The site on this VOC domain-containing protein posed a mixed chemical problem. Small nonpolar side chains on a helix lay close to acidic and basic groups, while a neighboring loop and strand presented aromatic rings and exposed backbone. A binder had to cover the nonpolar surface without leaving the polar groups short of partners.

Target sequence: MTQAYLEHVNVTVADANKTAALLVDLFDWHIRWSGPARDGGYTVHAGTTDHYLAVYQPSDGQSRNFPKGAPLNHVAIVVDDLDAVEAKVITRGLKPFNHGDYDPGRRFYFFDDNGIEFEIVSYR

Starting design, a 123-residue nanobody (VHH): QVQLVESGGALVQPGGSLRLSCAASGFNILFADMRWYRQAPGKEREWVAGIKSLGGSTSYEDSVKGRFTISRDDARNTVYLQMNSLKPEDTAVYYCAAVGWPGPEGKRPKEYWGQGTQVTVSS

Computed backbone of the complex, before any changes:
Amino acid sequence: MTQAYLEHVNVTVADANKTAALLVDLFDWHIRWSGPARDGGYTVHAGTTDHYLAVYQPSDGQSRNFPKGAPLNHVAIVVDDLDAVEAKVITRGLKPFNHGDYDPGRRFYFFDDNGIEFEIVSYR
Amino acid sequence: QVQLVESGGALVQPGGSLRLSCAASGFNILFADMRWYRQAPGKEREWVAGIKSLGGSTSYEDSVKGRFTISRDDARNTVYLQMNSLKPEDTAVYYCAAVGWPGPEGKRPKEYWGQGTQVTVSS
């Protein structure tokens, strides 16, 4: 293998199973692993064969905020059916915003309950 | 070590109901995708219903929508298939399956299968 690739991003959340359940529901992802974190807490890996989010729950049960403009701004996920994913986001009581329809695709954003910003994009 | 054991298959008349159970051991069904398949005599095994990990969505093959319901009881580590309005064409051996990764270093999902339970719908 000669090309590096992004395998996972680690995110800190209040409830790892709750966040992982959202990811499974929205993106048809799978749970790759779950278990204790090395220095306390709990982690759930949600994703596909090659890529995943490592969802980390600290032992104190508190999420950490990402203020807008912090070094990590958002996480983007490509999906085939944007409207179907948006409907699921709405059904879960989350609020899509900032819809874009530019070549080459369409997109929208939402914040999860931890303040993590997701961009959902479709090029289909 | 991973085991899936189906039960509840029986002979019933058309229009009847059955509830199948799939008791799992050796893993936690909460973190697996759980599925029901069936195989009628002389036919290939076909997918019937599924439920995603972490309380995710359910899905059904078109011919059973509205009649069959997949559910789970996490405390008993058991998946169910409630089958209503049974028809002769539902006659088959019903199999429970689990799909999951073998661990944090696993690169491919694995499938685990039960032995099957016979459902016969006949007048």

Residues were numbered sequentially along each chain, not by an antibody scheme. All structures and changes in binding described here were computed predictions, not experimental observations.

At the start, all three binding loops reached the target: CDR1 through binder F31 and D33, CDR2 through K52 and L54, and CDR3 through W101, P104 and K107. Each round altered the current lead, initially this design, and was compared with it.

## Round 1: S57->R

Binder S57, in CDR2, had no lasting contact with the target. Its replacement with arginine was predicted to strengthen binding, and the variant became the current lead. R57 formed a salt bridge with target D25 and lay against target K88. Reaching the aspartate with a long, positive side chain probably outweighed the cost of approaching the like charge on the lysine.

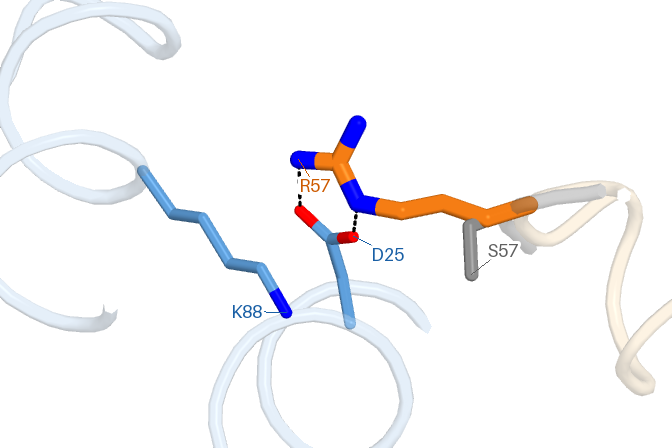
S57->R is shown with the old side chain in gray, the new one in orange, and target D25 and K88 in blue. In every panel, a dashed line is a polar contact in that particular model; the description keeps to bonds found in a majority of the models.

## Round 2: R57->Y

Tyrosine replaced binder R57, which had paired with target D25 and rested on K88. The modelled interaction got weaker, so arginine stayed. Y57 made a hydrogen bond to target D28 instead, and this neutral contact apparently did not repay the loss of the salt bridge.

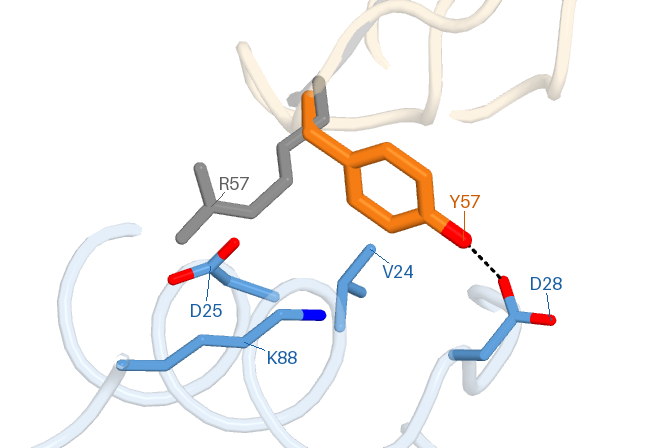
R57->Y is shown with target V24, D25, D28 and K88.

## Round 3: D33->N/G103->M

Binder D33 in CDR1 had hydrogen-bonded to target H30, while G103 in CDR3 only grazed target W33. With asparagine and methionine in their places, the nanobody was predicted to bind much more weakly, and neither was kept.

N33 only brushed target V24, W29 and H30, and M103 made a main-chain hydrogen bond with target R32. The binder shifted, gaining contacts from R108 and P109, but its K52 lost the bond to the target W29 backbone and its W101 left target R32 and T48. Losing the bond to H30 may have contributed, although the two replacements were not separated.

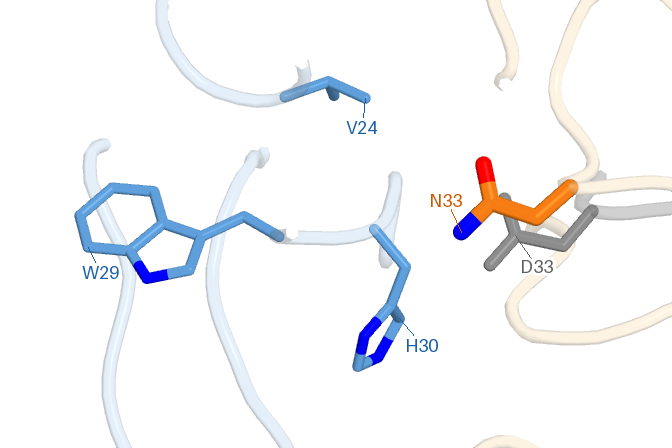
D33->N is shown with target V24, W29 and H30.

## Round 4: R57->T/G103->K

Threonine replaced binder R57, the partner of target D25, and lysine replaced binder G103 at the fringe of target W33. The pair was predicted to weaken binding and was dropped. T57 still hydrogen-bonded to D25, K103 hardly reached target R32, and binder W101 lost contact with target T48. Trading a charge pair for a neutral bond was a plausible cause, but so was the loss of a flexible glycine in CDR3.

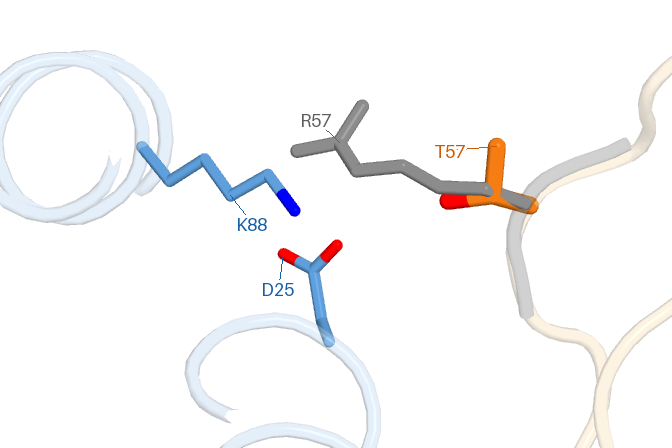
R57->T is shown with target D25 and K88.

## Round 5: L54->V

Binder L54 in CDR2 sat against target N17, A20 and A21 on the helix and I31 in the loop. With valine there, the modelled interaction got much weaker, and leucine was retained. No reliable binding arrangement emerged, so new contacts could not be assigned. Valine is shorter and branches next to the backbone, and it may have been unable to span this largely nonpolar patch.

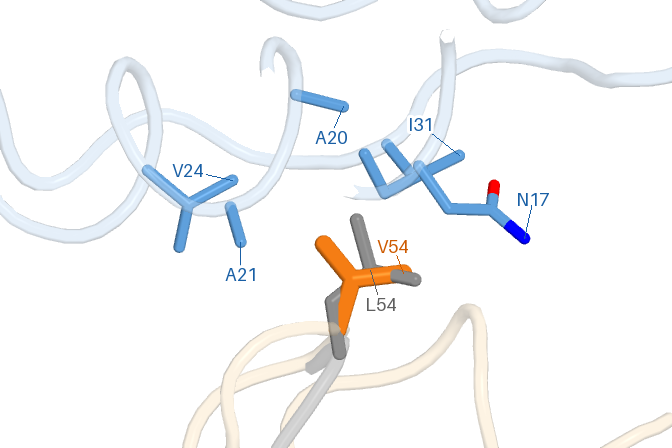
L54->V is shown with target N17, A20, A21, V24 and I31.

## Round 6: W101->H

In the current lead, binder W101 in CDR3 lay against target R32, T48 and T49. The histidine variant was predicted to bind more weakly and was set aside. H101 made only glancing contact with target I31, R32 and W33. The smaller, more polar ring probably could not cover the surface that the broad indole had.

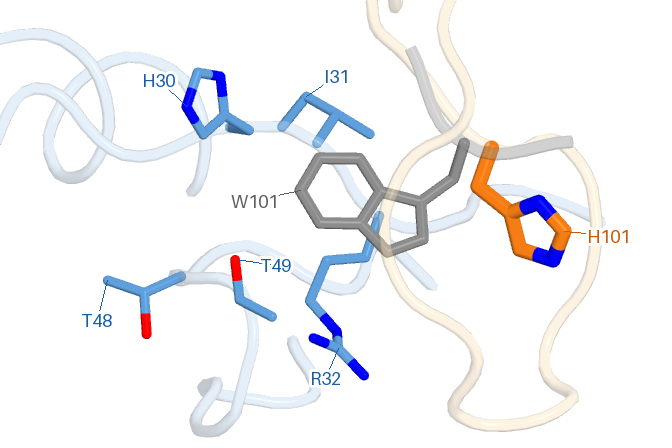
W101->H is shown with target H30, I31, R32, T48 and T49.

## Round 7: L54->F

Phenylalanine took the place of binder L54 on the patch formed by target N17, A20, A21 and I31. This replacement was predicted to weaken binding, leaving the current lead unchanged. F54 touched the same residues, so the contacts did not explain the result. A flat, rigid ring may simply have fitted less well than leucine.

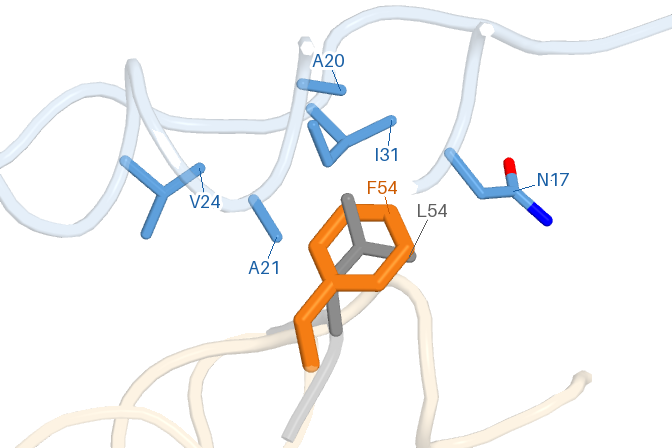
L54->F is shown with target N17, A20, A21, V24 and I31.

## Round 8: D33->T

Binder D33, the hydrogen-bond partner of target H30, was changed to threonine. The modelled interaction became far weaker, and aspartate stayed. The variant could not be placed on the target with confidence. This single replacement pointed to position 33 more directly than round 3 had. Asparagine and threonine both lack the carboxylate, suggesting that polarity alone was not enough beside the histidine.

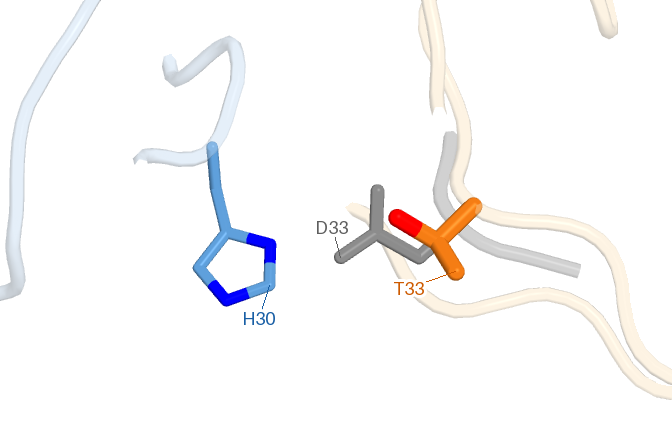
D33->T is shown with target H30.

## Round 9: K52->R

Binder K52 in CDR2 lay along target V24 and D28, formed a salt bridge with D28 and donated a hydrogen bond to the W29 backbone. With arginine instead, the design was predicted to bind more weakly, so lysine was kept. R52 preserved all these contacts, leaving no evident cause. Its wider guanidinium group may have met the same partners with poorer geometry.

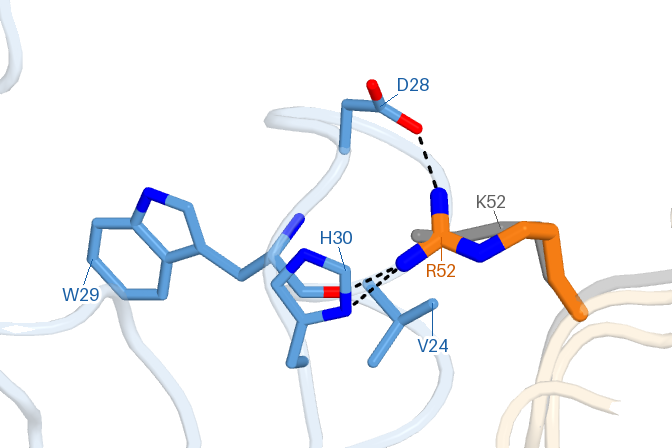
K52->R is shown with target V24, D28, W29 and H30.

## Round 10: L54->G/R57->K

Glycine replaced binder L54, which covered target N17, A20, A21 and I31, and lysine replaced binder R57 beside target D25 and K88. Together they were predicted to weaken binding greatly, and both were discarded. No dependable complex was obtained. Given round 5, removing the leucine side chain was the likelier cause, but the effect of lysine alone remained unknown.

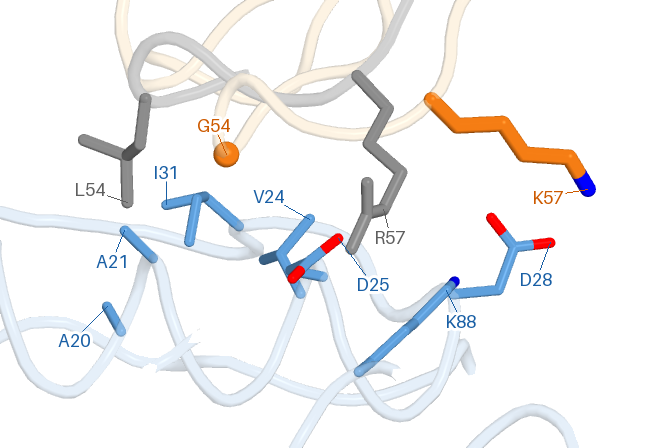
L54->G/R57->K is shown with target A20, A21, V24, D25, D28, I31 and K88.

## Round 11: V99->F/E105->R

Neither V99 nor E105, both in the binder's CDR3, had touched the target consistently. With phenylalanine and arginine at these positions the modelled interaction got stronger, and both entered the current lead.

F99 rested on target H30 and R105 on target W33. Binder W101 gained a main-chain hydrogen bond with target I31 and contact with W33, and binder R108 reached target T49. Binder D33 lost its bond to H30, while R57 and W101 drew away from target K88 and T48, respectively. Better coverage of the target's aromatic rings probably outweighed these losses, though neither replacement could be credited alone.

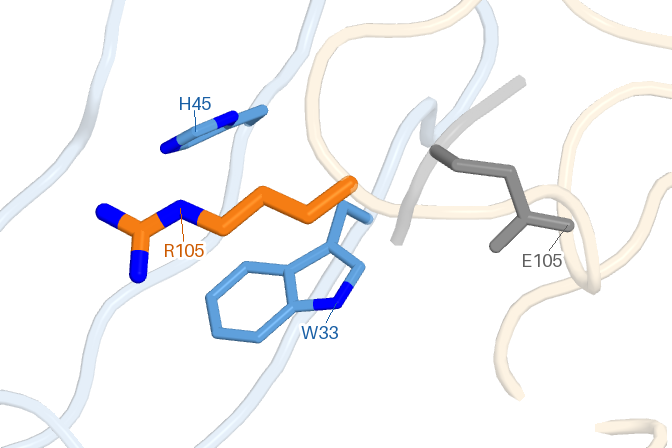
E105->R is shown with target W33 and H45.

## Round 12: K52->N

Asparagine replaced binder K52, which engaged target V24, D28 and the W29 backbone. The variant was predicted to bind far more weakly and was not carried forward. N52 kept only the V24 contact. The binder moved, restoring its D33 bond to target H30 but pulling F99 off that ring and breaking the W101 bond to target I31. A short, neutral side chain could not supply the salt bridge that had probably helped to orient the nanobody.

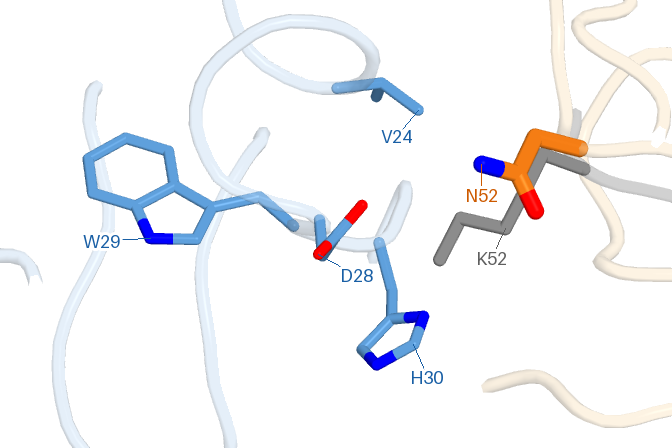
K52->N is shown with target V24, D28, W29 and H30.

## Round 13: F99->Q

Binder F99, which lay on target H30, became glutamine. The modelled interaction got weaker, and phenylalanine remained. Q99 only skimmed H30, which instead hydrogen-bonded to binder D33 and K52. Binder W101 and R105 both left target W33, and W101 lost its bond to target I31. Because R105 was still present, the result suggested that the ring at position 99 had value of its own.

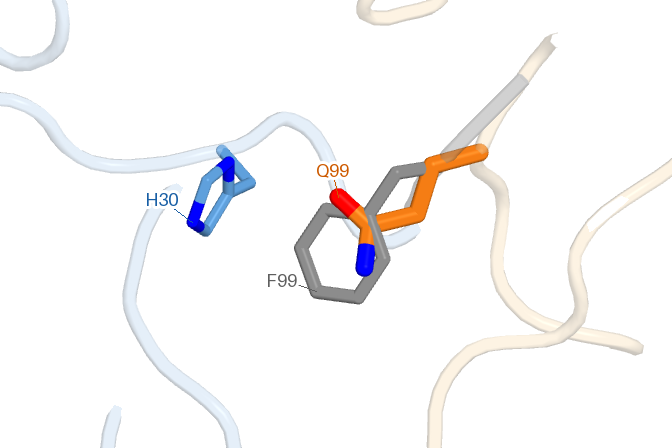
F99->Q is shown with target H30.

## Round 14: E111->L

Binder E111 in CDR3 had no persistent partner on the target. Replacing it with leucine was predicted to strengthen binding, and this variant became the current lead. L111 also stayed clear of the target. Elsewhere, binder D33 and K52 gained hydrogen bonds to target H30, and W101 settled against that ring. The W101 bond to target I31 was lost, as were the W101 and R105 contacts with target W33. No direct contact explained the gain, which may have come from altered loop shape or charge.

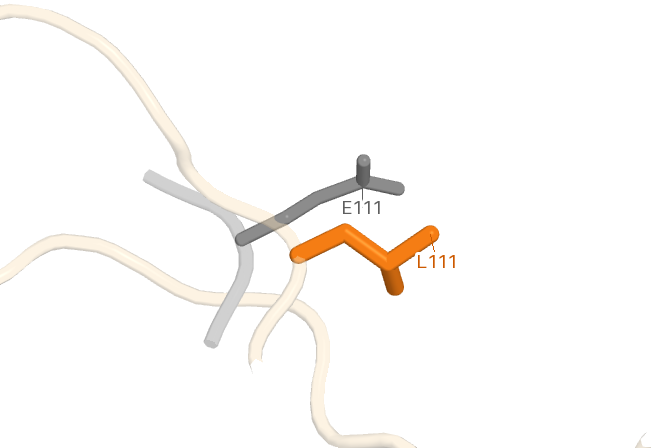
E111->L is shown with no target residue near enough to be drawn.

## Round 15: F31->L/P104->R

Leucine replaced binder F31 in CDR1, which covered target I31 and S34, and arginine replaced binder P104, which rested on target W33. The resulting design was predicted to bind more weakly, and neither replacement was kept. L31 made only faint contact with target N17, I31, S34 and Y42, as did R104 with W33. Binder W101 gained contacts with target I31, W33 and S34, but it lost target H30, as did the hydrogen bonds from binder D33 and K52. Looser packing at either replaced position could have been responsible.

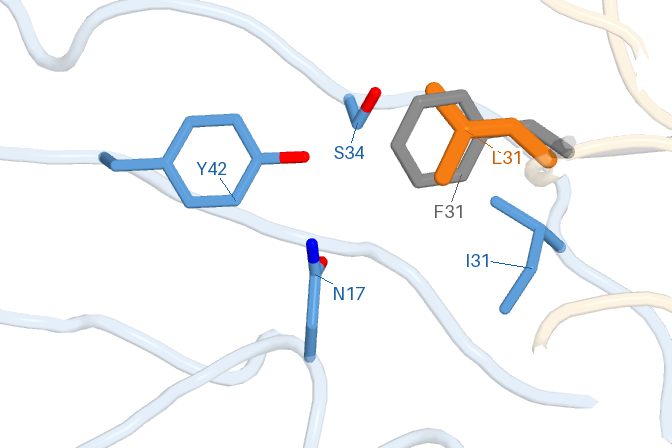
F31->L is shown with target N17, I31, S34 and Y42.

## The resulting design

The best design overall came from round 14 and carried S57->R/V99->F/E105->R/E111->L. It was predicted to bind much more tightly than the start, although its interface was modelled with only moderate confidence.

Final sequence: QVQLVESGGALVQPGGSLRLSCAASGFNILFADMRWYRQAPGKEREWVAGIKSLGGRTSYEDSVKGRFTISRDDARNTVYLQMNSLKPEDTAVYYCAAFGWPGPRGKRPKLYWGQGTQVTVSS

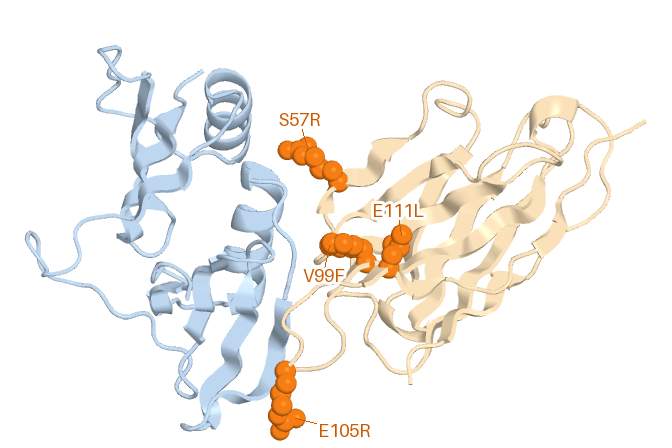
The whole final complex is shown with the target in pale blue, the binder in pale orange and the side chains that differ from the start as orange spheres.

In the binder's CDR2, the predictions favored lysine at 52 for target D28 and the W29 backbone, leucine at 54 for the patch around target A20, A21 and I31, and arginine at 57 for target D25. Around target H30, they favored a binder aspartate at 33 and large aromatic side chains at 99 and 101. Leucine was preferred to glutamate at 111, apparently indirectly. Support for binder F31, G103, P104 and R105 came only from paired replacements.

The predictions argued most strongly against shortening binder position 54 or putting short, neutral side chains at 33 or 52. Even the conservative K52->R and L54->F were predicted to weaken binding with their contacts intact, suggesting that this target selected for side-chain shape as well as charge and hydrophobicity.